The target is a helix-turn-helix domain protein from Phycisphaerae.

Target sequence: MQSETRLPESLSNSSDLRVWPARPAAFGELLTPIEAAQYLRLDEIDAHTPASAVRTLNYWRDKRQLKATKFARRVWYRRAELDRFMELKTEQ

Starting minibinder sequence: SEEKVEEIFQEILDKVKNDEPKEDIAELFKELLSFYDISDENELRDIAYNIYAELIDLLRDEIKKGLYKSGLSPEEAYEKVYDILDEVVEMILQ

Computed backbone of the complex, before any changes:
Amino acid sequence: MQSETRLPESLSNSSDLRVWPARPAAFGELLTPIEAAQYLRLDEIDAHTPASAVRTLNYWRDKRQLKATKFARRVWYRRAELDRFMELKTEQ
Amino acid sequence: SEEKVEEIFQEILDKVKNDEPKEDIAELFKELLSFYDISDENELRDIAYNIYAELIDLLRDEIKKGLYKSGLSPEEAYEKVYDILDEVVEMILQ
């Protein structure tokens, strides 16, 4: 297949995909773990890599503070759930 | 095919539970990724972490059900699974 035989630069040169991608200009309603981390601005925290941020999302799921949506053998986050999560973290 | 994808998922779970070499797990993860129509680096990163999170869920469920006979406490088993899969994804994205 043409796209797979032209695999992204990470497979043909030295690009390091372990770094944060650019933040999306707009977020959809169903987000990948990386998009969810960026939506919560974890990419702006010096201590977080993409790997550590995704691990943090999973820890919040383990503690039942954050819910994910499981679909097509992948884990997604609804934007509304991220908004609810942030509301709960907001001091009253 | 969907049957092959499910077979690879199961094989990854088995290798993680048996503490097999991370290089072998990474090769299976790469094979799994080949079933997606990945067109650029951002999509590769996004799909890799989508699948990573699903693998974490599957292994967490097996730990809770007592199907992961590691000799570790559940919390120790969780941390080991995270450590293994974090390293595997880093090998893929490197």

All structures and changes in binding described here were computed rather than measured.

## Mutant 1: Y49W

Y49, on the binder's third helix, rested against target residues I34, P50, A51 and V54. Y49W yielded a binder predicted to grip the target less firmly than the starting design did. The tryptophan reached target L17 but left V54, and the binder shifted, with its E41 and L44 losing contact with that same leucine. The larger ring may have been hard to fit without disturbing neighboring contacts.

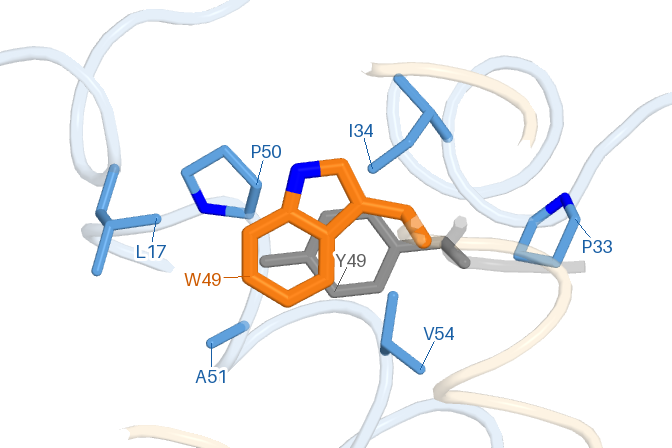
Y49W near target L17, I34, P50, A51 and V54, with the old side chain gray, the new one orange and target residues blue. Here and below, any dashes link polar atoms that lie close in one sampled model; some don't hold up in repeat predictions, and the text doesn't count them.

## Mutant 2: R45P

Binder R45, on helix 3, hydrogen-bonded to the target backbone at L17 and V19 and lay against L17, P21 and I34. Here R45P sharply lowered predicted binding. No reliable pose emerged. Proline cannot supply those hydrogen bonds and probably distorted the helix too.

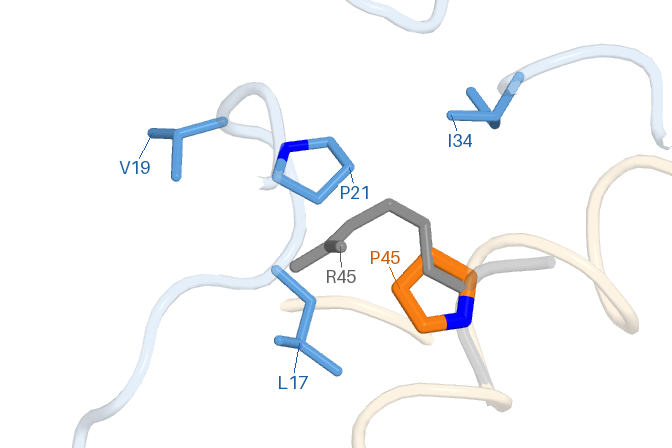
R45P laid onto the earlier design's pose, beside target L17, V19, P21 and I34.

## Mutant 3: R45M

This mutation replaced the same backbone-bonding arginine with a flexible, uncharged side chain. Per the model, R45M probably lowered affinity for the target. Methionine touched target P21 and P50, but the hydrogen bonds were gone. Since methionine suits helices, the loss suggests that the arginine's own contacts mattered.

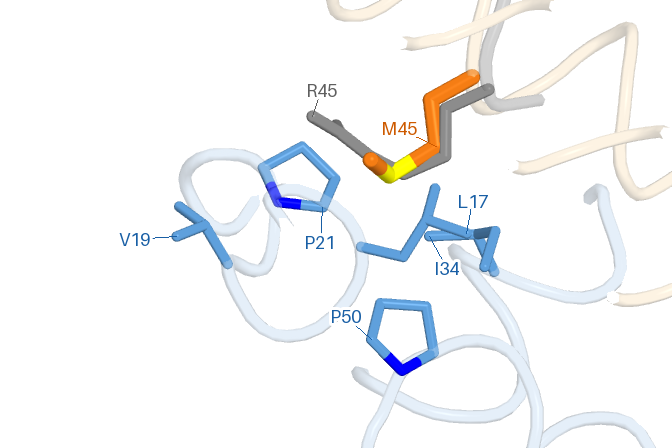
R45M with target L17, V19, P21, I34 and P50.

## Mutant 4: D86L

D86, on binder helix 4, formed a salt bridge with target R55. Predicted binding after D86L was much stronger, making this the best design so far. Leucine only grazed target A51, and binder D83 also lost its bridge to target R55, while binder Y52 gained a hydrogen bond to the backbone of target A51. These contacts do not readily explain so large a gain. Possibly the aspartate cost more to strip of water than its salt bridge repaid.

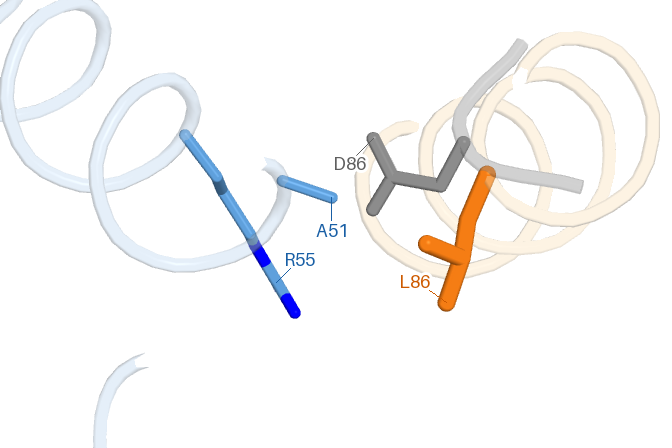
D86L with target A51 and R55.

## Mutant 5: L93I

Near the end of helix 4, binder L93 leaned on target L17 and shared a backbone hydrogen bond with it. The L93I variant was predicted to leave the binder far less able to bind the target. Isoleucine touched target L17 and R18, but the hydrogen bond disappeared. Branching closer to the main chain may have spoiled the alignment of the two backbones.

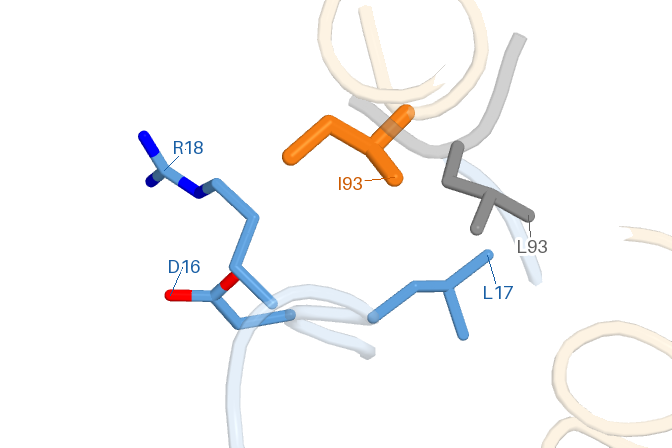
L93I with target D16, L17 and R18.

## Mutant 6: E54P

Binder E54, in the middle of helix 3, made salt bridges with target K70 and R73. On the prediction, I'd call E54P a heavy loser for binding the target. The mutant could not be placed with confidence. Proline removed a complementary charge and likely kinked the main binding helix.

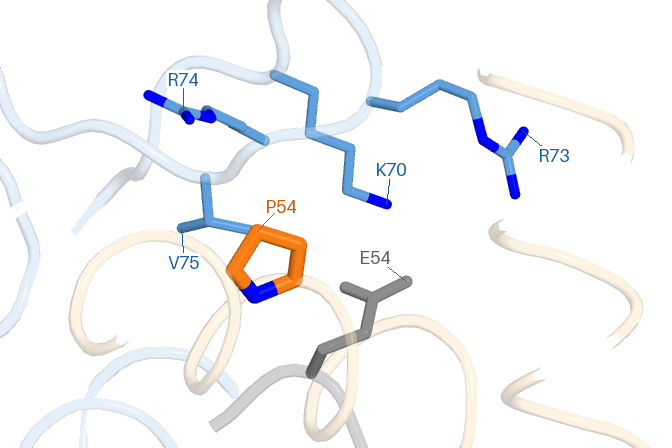
E54P with target K70, R73, R74 and V75.

## Mutant 7: N50Q+D57F+K64H+E79Y

Binder N50 contacted target P33, R74 and V75. The other three formed salt bridges: D57 with target R61 and K70, K64 with target D62, and E79 with target R55. Together the mutations yielded a binder expected to grip less firmly than the best design so far. Q50 broadened its contacts and H64 hydrogen-bonded to target D62, but F57 merely rested on target R61 and Y79 found no lasting partner. The lost salt bridges may have outweighed the gains, though no single mutation can be blamed.

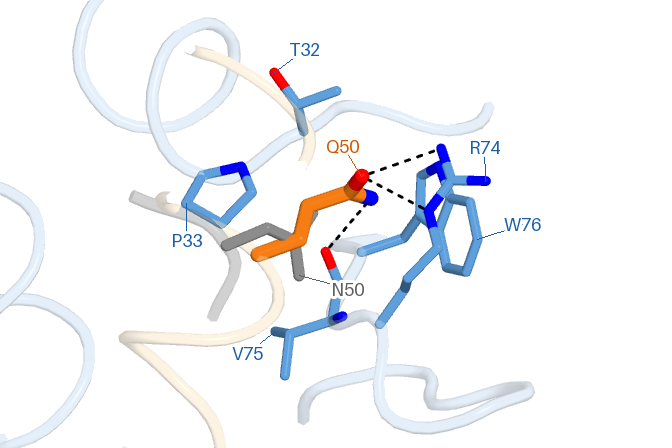
N50Q with target T32, P33, R74, V75 and W76.

## Mutant 8: E41D+R45H+Y82R+L93M

Binder E41, R45 and L93 all touched target L17, while binder Y82 lay against target R55. Here the four mutations greatly lowered computed binding. With no trustworthy pose, the cause is uncertain. Disrupted packing around target L17 and repulsion between the new arginine and target R55 are both plausible.

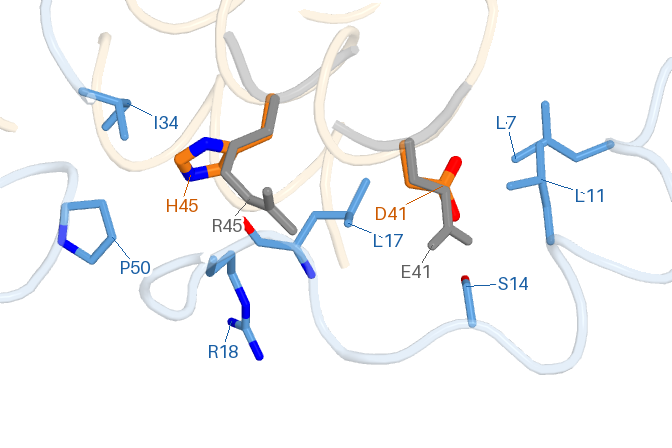
E41D+R45H laid onto the earlier design's pose, near target L11, S14, L17 and I34.

## Mutant 9: D57E

D57, on binder helix 3, paired with target R61 and K70. Per the model, D57E probably reduced affinity. Glutamate kept both salt bridges, but binder A53 lost contact with target V75. The charge was unchanged, so the extra length may have fitted less well.

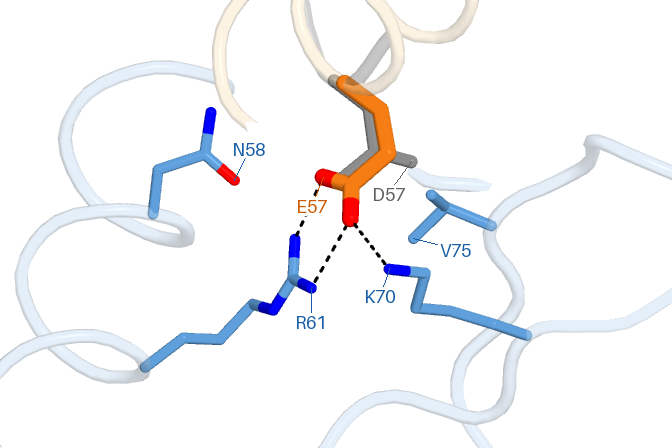
D57E with target N58, R61, K70 and V75, the old binder laid onto the new pose.

## Mutant 10: A53D

Binder A53, also on helix 3, sat against target V75, and its backbone hydrogen-bonded to target N58. Modelled binding after A53D was far weaker. No dependable pose was found. The likely problem was forcing a charge into a tight, largely nonpolar space.

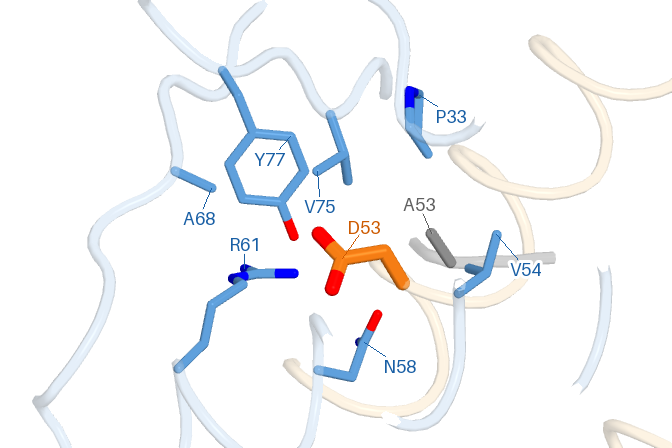
A53D laid onto the earlier design's pose, among target P33, V54, N58 and V75.

## Mutant 11: D46Y

D46, on binder helix 3, touched target T32 and lay close to another negative charge, target E35. The D46Y variant was predicted to leave the binder better able to bind, and it became the best design so far. Tyrosine lay against target P21 and E35 and hydrogen-bonded to the latter. The pose shifted, bringing binder N42 onto target P21 and A22 and drawing binder E41 and L44 off target L17. Exchanging charge repulsion for a hydrogen bond and ring packing probably helped.

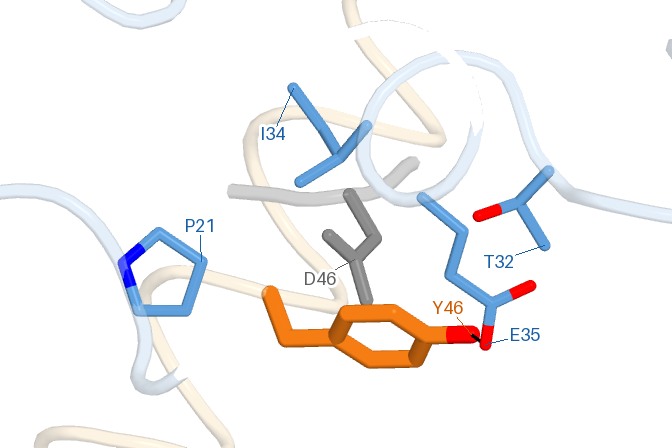
D46Y with target P21, T32, I34 and E35.

## Mutant 12: I56V

Binder I56, on helix 3, only brushed target N58. Going by the model, I'd call I56V about neutral for binding, and it was not kept. Valine made the same glancing contact, suggesting that the missing methyl group had contributed little.

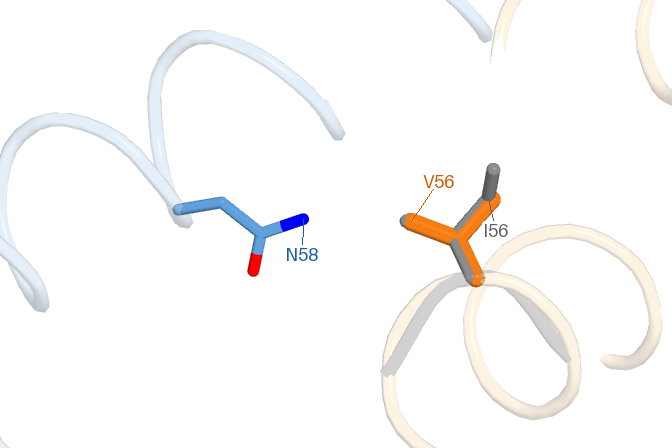
I56V with target N58.

## Mutant 13: F9Y+K30N+Y49W+I56V

Binder F9 on helix 1 and K30 on helix 2 had no stable target contacts. Binder Y49 touched target I34 and P50 and hydrogen-bonded to the backbone of L17, while binder I56 skimmed target N58. The combination yielded a binder predicted to grip more firmly than the best design so far, and all four mutations were carried forward.

Y9 now met target R74, which also gained a salt bridge from binder E6. W49 nestled among target L17, I34, P50 and A51, while N30 and V56 added no contacts. Y49W alone had been unfavorable in the starting design, so the changed pose or its companion mutations may have accommodated it. The gain cannot be assigned to any one of them.

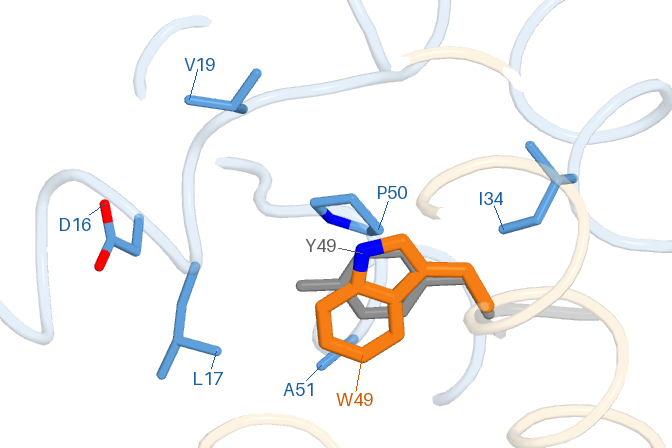
Y49W with target L17, V19, I34, P50 and A51.

## Mutant 14: N50Q+D57Q+K64A+E79Q

Binder N50 by now hydrogen-bonded to target T32 and the backbone of I34. Binder D57 bridged to target R61 and K70, K64 to target D62, and E79 to target R55. Here the mutations steeply lowered predicted binding. Those salt bridges and the backbone bond vanished, and the pose moved. Q57 hydrogen-bonded to target N58 and R61, but neutral contacts apparently could not make up for the combined losses.

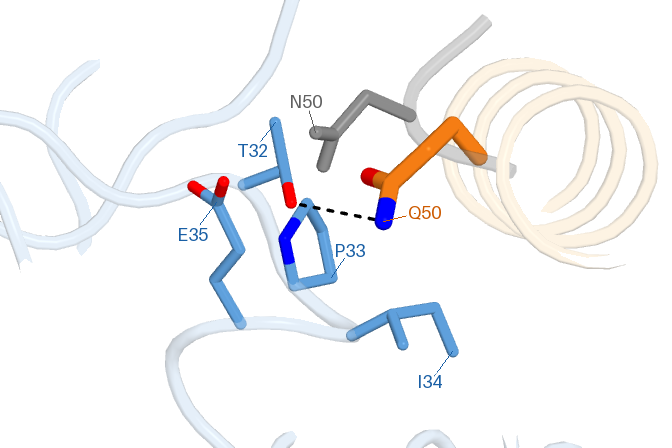
N50Q with target T32, P33, I34 and E35.

## Mutant 15: E79D

E79, on binder helix 4, paired with target R55. Per the model, E79D probably left affinity about unchanged, and glutamate stayed. Aspartate preserved the salt bridge, suggesting that length mattered less here than at binder position 57.

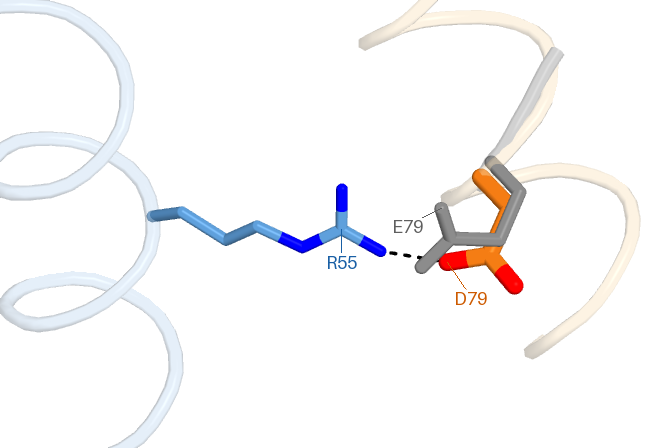
E79D with target R55.

## Mutant 16: N42S

Early in helix 3, binder N42 touched target P21 and hydrogen-bonded to the backbone of A22. Computed binding after N42S was about the same, so the mutation was not adopted. Serine gave up the packing but kept the hydrogen bond, and binder Y46 gained one to target T32, which may have evened things out.

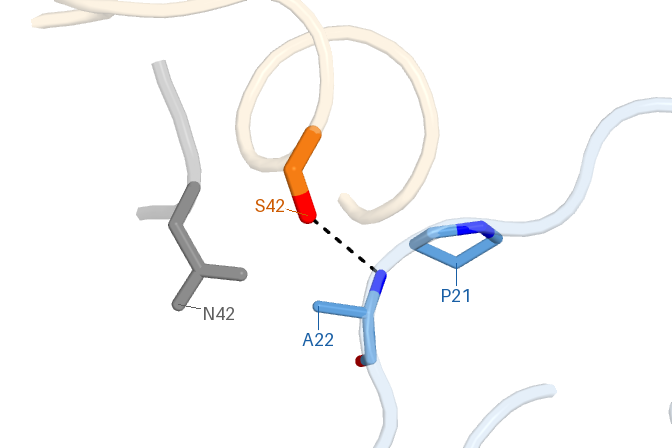
N42S with target P21 and A22.

## Mutant 17: R45V+N50V+V56S+D61Q

Along binder helix 3, R45 lay on target V19 and P21, N50 bonded to target T32 and I34, V56 grazed target N58, and D61 paired with target K70. This variant was predicted to leave the binder far less able to bind. The valines kept some packing, but position 50's hydrogen bonds and position 61's salt bridge were lost as the pose shifted. Those losses and valine's modest helix-forming tendency could all have contributed.

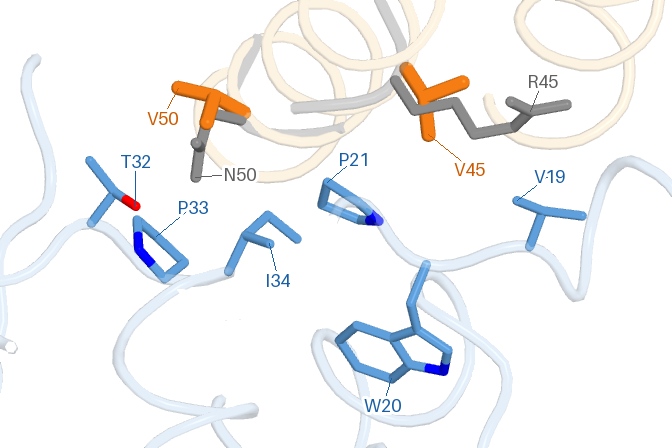
R45V+N50V with target V19, P21, T32 and I34.

## Mutant 18: N50S

This time binder N50, hydrogen-bonded to target T32 and I34, changed alone. From the prediction, I'd call N50S a loser for binding the target. Serine scarcely reached either residue, the binder shifted, and its E6 and Y9 lost hold of target R74. Serine was probably too short to make asparagine's hydrogen bonds.

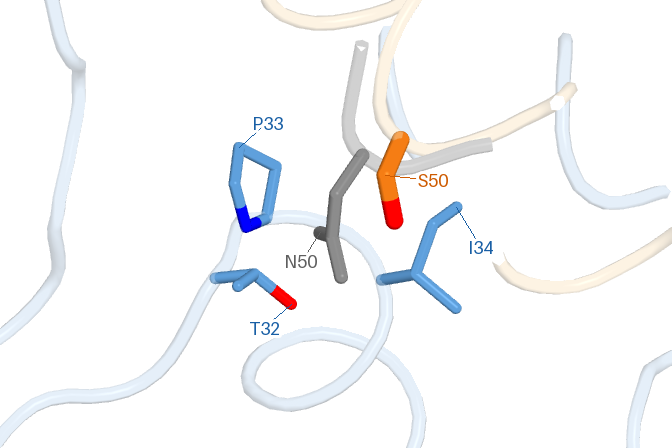
N50S with target T32, P33 and I34.

## What this target wants from a binder

The best design overall carried F9Y+K30N+D46Y+Y49W+I56V+D86L. It had a confidently modelled interface and was predicted to bind far better than the starting design.

Final sequence: SEEKVEEIYQEILDKVKNDEPKEDIAELFNELLSFYDISDENELRYIAWNIYAELVDLLRDEIKKGLYKSGLSPEEAYEKVYDILLEVVEMILQ

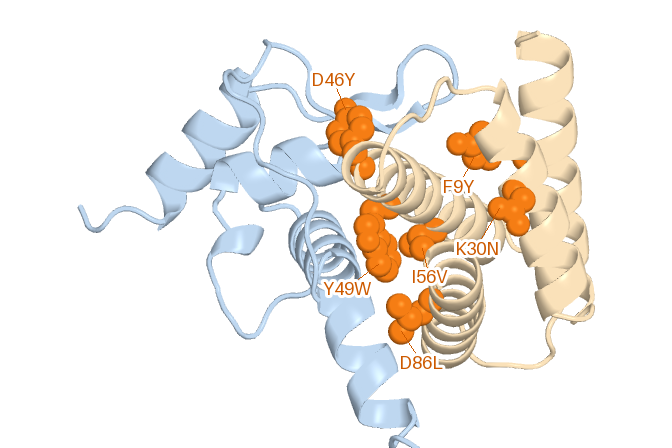
The final complex, with the target pale blue, the binder pale orange and side chains that differ from the start as orange spheres.

The predictions favored an interface carried by binder helix 3. Against the target surface formed by L17, V19, P21 and T32 through E35, they preferred arginine at binder position 45, tyrosine over aspartate at 46, an aromatic ring at 49 and a hydrogen-bonding asparagine at 50. Tryptophan at 49 was part of a gain only in combination. Position 53 suited a small, nonpolar alanine.

Elsewhere, the favored designs matched charges: acidic binder residues 54, 57 and 61 faced the target's basic patch of R61, K70, R73 and R74, binder K64 met target D62, and either acid at binder 79 met target R55. Yet leucine did far better than a salt-bridging aspartate at binder 86, finally resting on target L17. Binder positions 42 and 56 tolerated smaller side chains.

The predictions argued against proline in helix 3, an acid at 53, isoleucine at 93, a shorter side chain at 50, a longer acid at 57, and removing several salt bridges at once.